The binder covers a mostly helical surface of YmgB/AriR, a biofilm development protein from an unclassified Enterobacter. Hydrophobic side chains lie there among charged and polar ones, and the surface runs on into an acidic C-terminal tail. The binder is a nanobody of 118 residues.

Target sequence: MENNAALPSHSYQNHLYALEAEKQIISDITRELRKIKSFVTNKDIILALIHCIEQEKDALRNDIYRRALEQVVQRTPDDI

Starting nanobody: QVQLQESGGGLVQAGGSLRLSCAGSGRSLNLDLMAWFRQAPGKEREFVSSIVLSSGSTVYRDSVKGRFTIARDNAANAVYLQMNSLKPEDTAVYYCAAIDFDRDRKYWGQGTQVTVSS

Residues are numbered sequentially along each chain, not by an antibody scheme. Every structure and outcome here is a prediction, with no binding measurement behind it.

## Positions 104 and 106

What happens when CDR3 takes D104N/K106L? The mutant scores far below the starting design and has no reliable pose. Binder Asp104 normally hydrogen-bonds to target Asn42. Binder Lys106 rests against target Val73, Gln74 and Thr76, hydrogen-bonds to the target backbone and forms a salt bridge with Asp78. Leucine cannot supply that charge, a plausible cause.

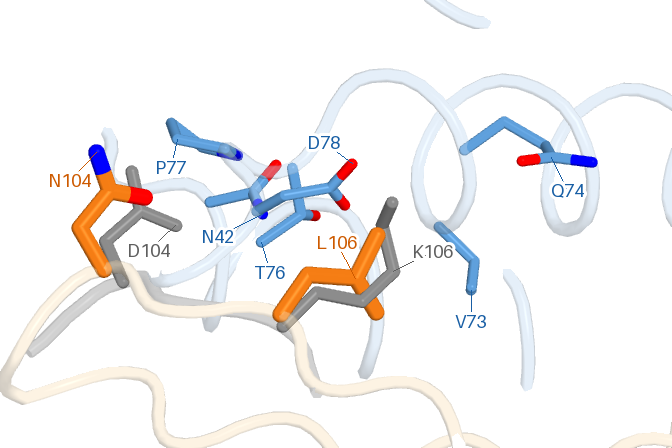
D104N/K106L, laid onto the earlier pose near target Asn42 and Asp78, with old side chains gray, new ones orange and target residues blue. The close-ups each come from a single predicted structure, whose polar contacts are dashed; the text follows the consensus of the predictions, so the two can differ.

## Positions 99 and 104

How does I99G/D104H, also in CDR3, fare? It is predicted to be strongly deleterious, leaving the pose uncertain. Glycine removes the side chain that binder Ile99 sets against target Val73 and Thr76, while histidine puts a ring beside target Asn42. Either could be responsible.

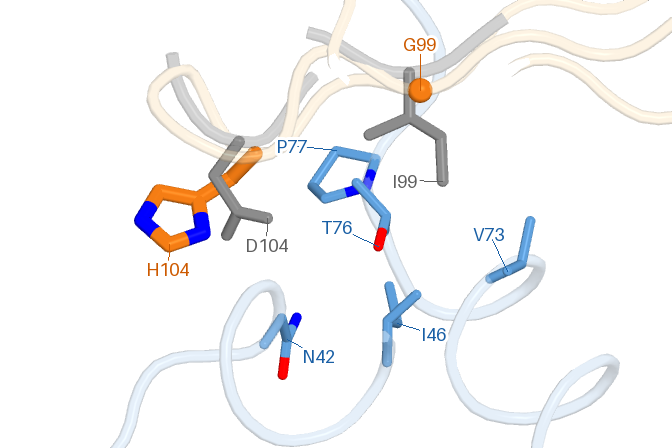
I99G/D104H with target Asn42, Val73 and Thr76.

## Positions 105 and 106

What comes of R105H/K106Y in the same loop? The score falls far below the start, with no dependable pose. Binder Arg105 lies against target Pro77 and Asp79, and Lys106 pairs with target Asp78, so losing both positive charges probably suits the acidic tail poorly.

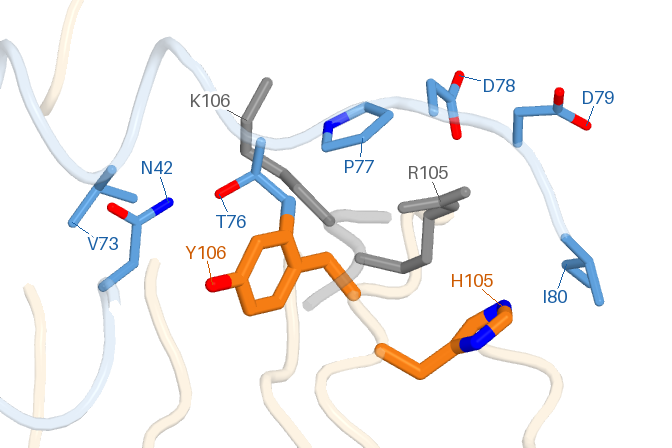
R105H/K106Y with target Pro77, Asp78 and Asp79.

## Positions 50 and 103

What about S50G/R103I, in CDR2 and CDR3? This mutant scores below the start. Binder Ser50 only grazes target Leu69, whereas Arg103 forms a salt bridge with target Asp79. Neither replacement keeps a stable contact, and binder Arg105 also leaves Asp79, suggesting a looser hold on the tail.

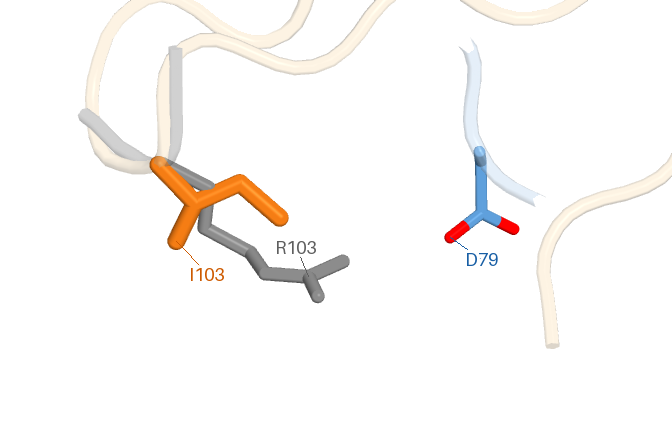
R103I with target Asp79.

## Positions 99 and 107

Where does the CDR3 pair I99N/Y107H land? It is predicted to be deleterious. Binder His107 touches target Asp79 as tyrosine did, but Asn99 trades packing on target Val73 and Thr76 for a hydrogen bond to Thr76. Binder Lys65 also approaches the like-charged target Arg66. Lost packing and repulsion may both contribute.

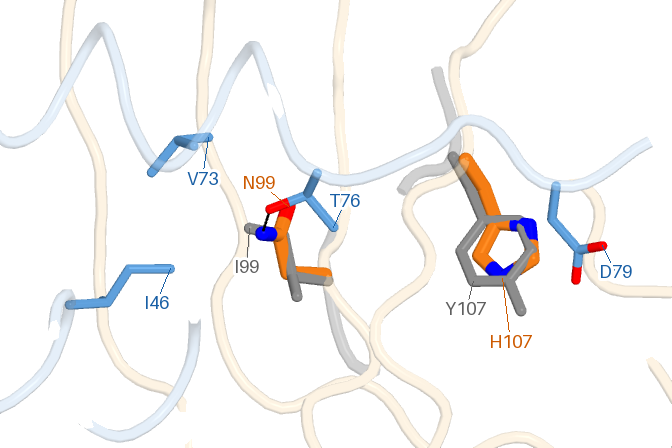
I99N/Y107H with target Val73, Thr76 and Asp79.

## Positions 99 and 106

What does I99M/K106R do in CDR3? It scores far below the start and finds no trustworthy pose. Methionine stays hydrophobic and arginine stays positive, so shape may matter as well as chemistry around target Val73 and Thr76.

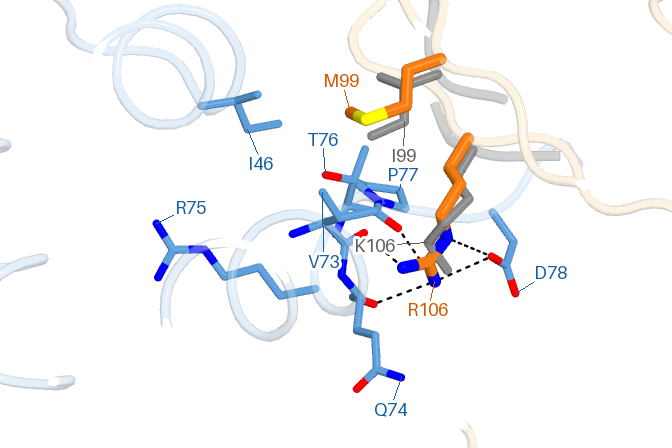
I99M/K106R with target Val73, Thr76 and Asp78.

## Positions 29 and 57

How does the binder respond to L29F/S57R, in CDR1 and CDR2? The mutant scores above the start and becomes the best design so far. Binder position 29 makes no lasting contact with either residue. Arg57 turns serine's hydrogen bond to target Glu54 into a salt bridge and also lies against target Ile50. A long stem with a charged tip seems to fit here, though the edits are not tested apart.

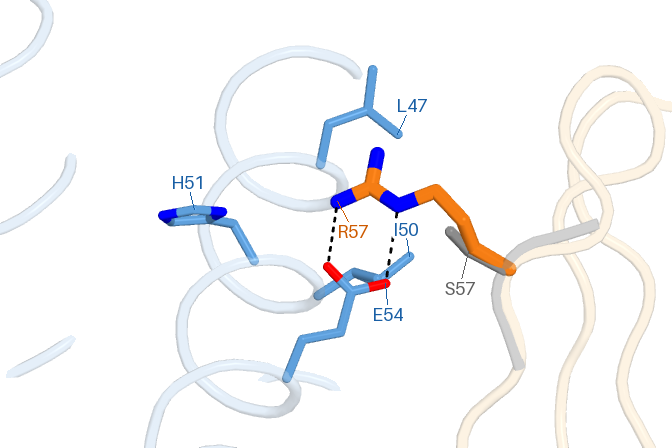
S57R with target Ile50 and Glu54.

## Positions 104 and 105

What follows from adding D104Y/R105L to CDR3? The pair is predicted to be strongly deleterious, and the pose is unresolved. Tyrosine is much bulkier than the aspartate bonded to target Asn42, and leucine removes a positive charge beside target Asp79. Their effects cannot be separated.

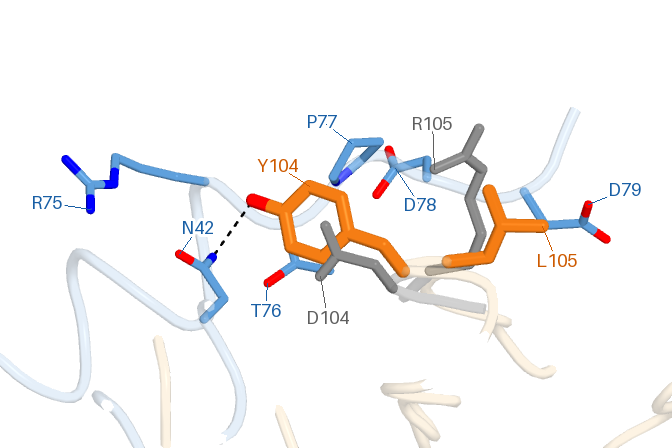
D104Y/R105L with target Asn42, Pro77 and Asp79.

## Positions 33 and 104

How does L33F/D104N, spanning CDR1 and CDR3, compare? It scores above the best design so far and is carried forward. Binder Leu33 hardly reaches target Ile46 and Ile50, whereas phenylalanine packs against both and against Val73, plausibly filling a hydrophobic gap. Binder Asn104 keeps the hydrogen bond to target Asn42. Its acceptance here points to K106L as the problem in the first mutant.

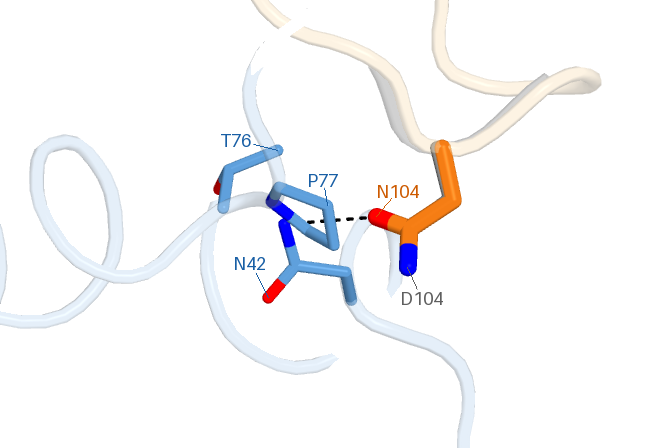
D104N with target Asn42, Thr76 and Pro77.

## Positions 52 and 59

What is the effect of V52F/V59P in CDR2? The prediction is strongly deleterious. Binder Phe52 spreads from target Leu47 onto Lys43, Ile46 and Ile50, but Pro59 meets only Ile50, giving up valine's contacts with target Ile53, Arg66 and Leu69. Binder Trp108, in the framework, also loses its hydrogen bond to target Asp78. The gains apparently cannot offset this rearrangement.

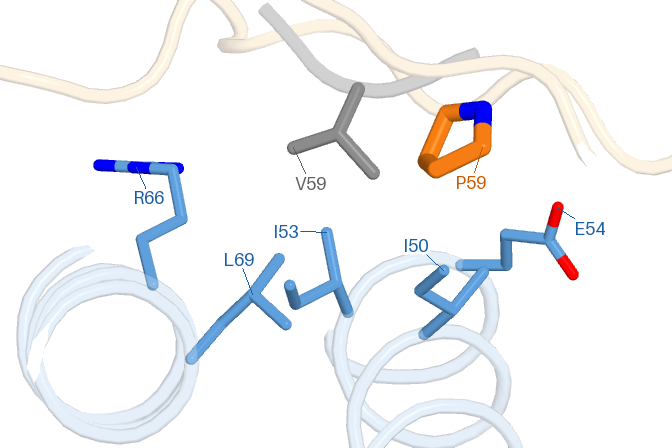
V59P with target Ile50, Ile53, Arg66 and Leu69.

## Positions 101 and 107

Where does F101L/Y107H in CDR3 leave the design? It scores below the best design so far. Binder Phe101 covers target Lys43 and Ile46, while leucine reaches only Lys43. That loss may outweigh a new hydrogen bond from binder His107 to target Asp79 and a salt bridge from binder Asp102 to Lys43.

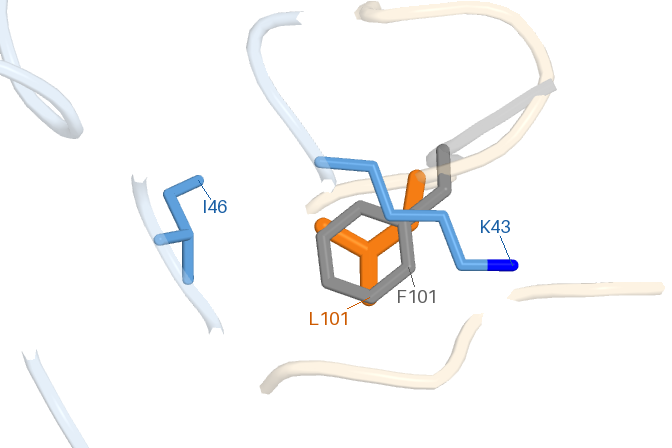
F101L with target Lys43 and Ile46.

## Positions 99 and 104 again

What happens with I99M/N104D, which returns aspartate to CDR3? It is predicted to be deleterious. Binder Met99 keeps target Val73 and Thr76 and adds Ile46, Asp104 still bonds to target Asn42, and binder Arg103 regains a salt bridge with target Asp79. These contacts do not explain the decline.

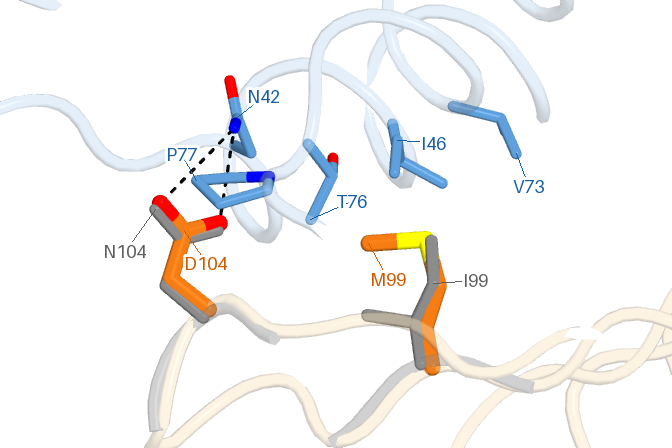
I99M/N104D with target Asn42, Ile46, Val73 and Thr76.

## Positions 99 and 101

And if the CDR3 edits are I99M/F101A? The mutant scores far below the best design so far. Binder Ala101 loses target Ile46, Met99 shifts from target Val73 toward Asn42 and Ile46, and binder Asn104 loses its hydrogen bond to Asn42. Removing the ring may let the loop settle differently.

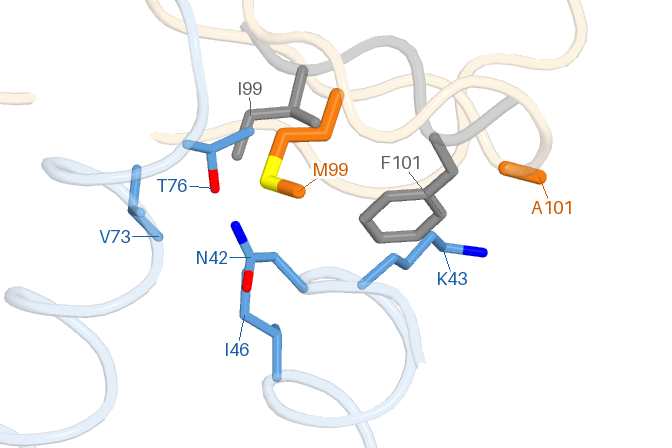
I99M/F101A with target Asn42, Lys43, Ile46 and Val73.

## Positions 52 and 107

What do the charges of V52R/Y107E bring to CDR2 and CDR3? They are predicted to be strongly deleterious. Binder Arg52 still touches target Leu47, but puts a charge by a hydrophobic patch and near target Lys43. Binder Glu107 loses tyrosine's contact with target Asp79, perhaps through repulsion.

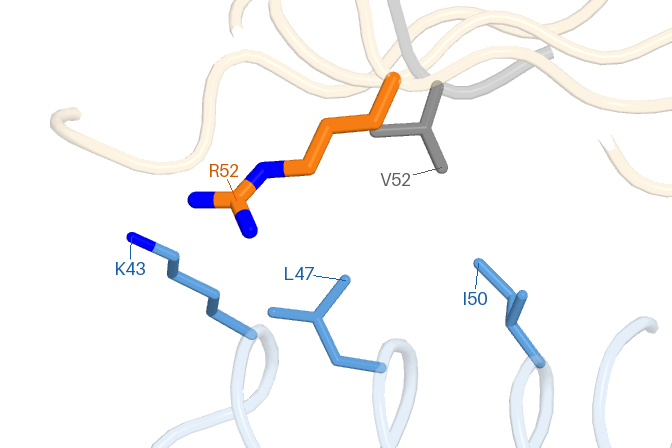
V52R with target Lys43, Leu47 and Ile50.

## Positions 101 and 104

How does CDR3 take F101L/N104Y? The score drops far below the best design so far. Binder Leu101 again misses target Ile46. Tyr104 keeps a hydrogen bond to target Asn42 and extends over Thr76 and Pro77, while binder Arg105 loses Pro77, suggesting that the ring crowds its neighbor.

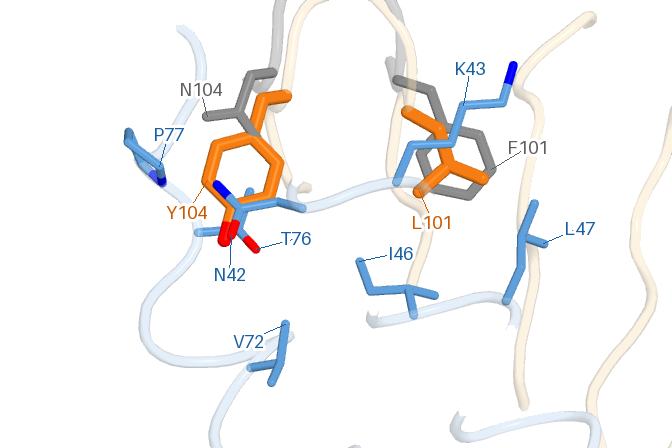
F101L/N104Y with target Asn42, Lys43, Ile46 and Pro77.

## Positions 104 and 106 again

What does N104M/K106T yield in that loop? It is predicted to be strongly deleterious, with no convincing pose. Methionine is a poor hydrogen-bond partner for target Asn42, and threonine has neither lysine's reach nor its charge for target Asp78. Both losses could matter.

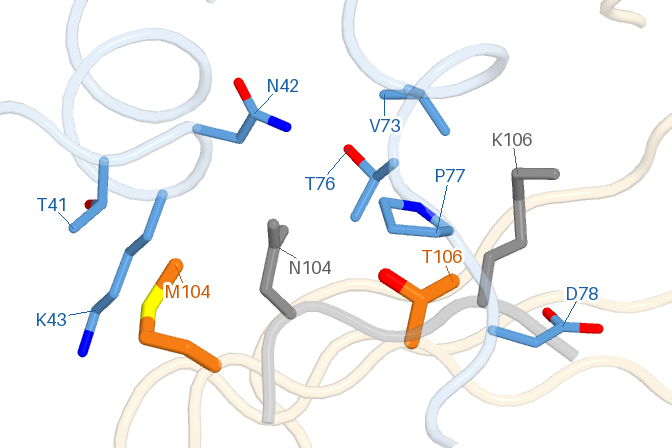
N104M/K106T with target Asn42, Thr76 and Asp78.

## Positions 33 and 101

What results from F33Y/F101I, in CDR1 and CDR3? This mutant scores far below the best design so far. Binder Tyr33 holds target Ile46 and Val73 but lets go of Ile50. Binder Ile101 keeps target Lys43 and loses Ile46, as leucine and alanine did, so hydrophobic coverage shrinks at both positions.

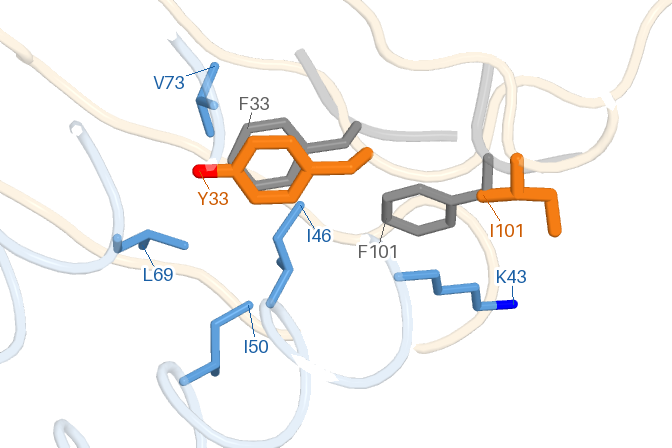
F33Y/F101I with target Lys43, Ile46, Ile50 and Val73.

## Positions 33 and 107

How does F33Y/Y107A, in the same two loops, perform? It is predicted to be beneficial and is kept. Binder Tyr33 again packs against target Ile46 and Val73. Ala107 leaves target Asp79, and binder Phe29 now touches that residue, perhaps using the vacated space. The contacts do not settle which edit helps, but tyrosine's acceptance implicates F101I in the previous mutant.

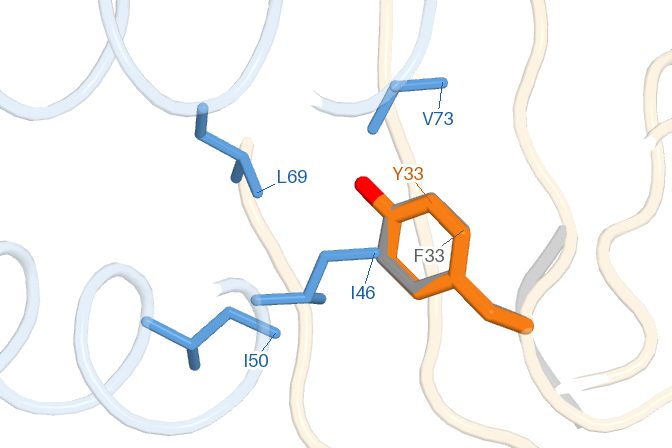
F33Y with target Ile46, Ile50 and Val73.

This last mutant is the best overall. It carries L29F/L33Y/S57R/D104N/Y107A, scores far above the start and has a confidently predicted interface.

Final nanobody: QVQLQESGGGLVQAGGSLRLSCAGSGRSFNLDYMAWFRQAPGKEREFVSSIVLSSGRTVYRDSVKGRFTIARDNAANAVYLQMNSLKPEDTAVYYCAAIDFDRNRKAWGQGTQVTVSS

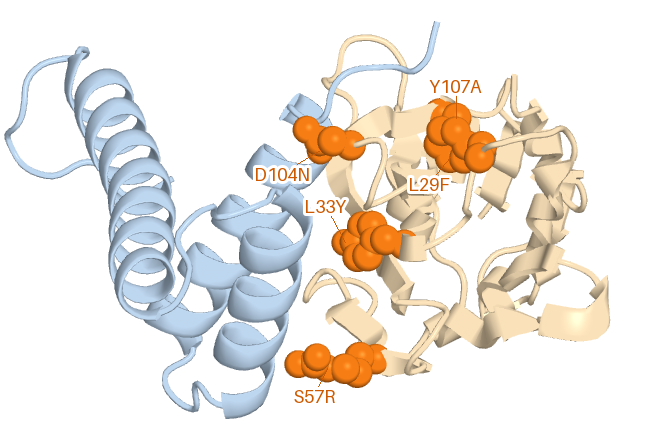
The final complex, with the target pale blue, the binder pale orange and side chains that differ from the start as orange spheres.

Because the edits come in pairs, what this target wants is an inference. Over its helices, the predictions favor aromatic rings at binder positions 33 and 101, covering target Ile46 and its neighbors. They favor keeping binder Ile99 against target Val73 and Thr76, Val52 against Leu47, and Val59 against Ile53 and Leu69, with framework Phe37 and Phe47 completing the packing.

At the polar edges, the predictions favor binder Arg57 for target Glu54, a compact hydrogen-bonding residue such as Asn104 for target Asn42, and binder Arg105 and Lys106 along the acidic tail. Every mutant that replaces Lys106, even with arginine, loses its reliable pose. Binder position 107 can be small.

The predictions disfavor designs with a smaller side chain at binder position 101, bulk at 104, proline at 59, arginine at 52 or an acid at 107. Extra contacts alone are a poor guide, since several mutants gain them and still score lower.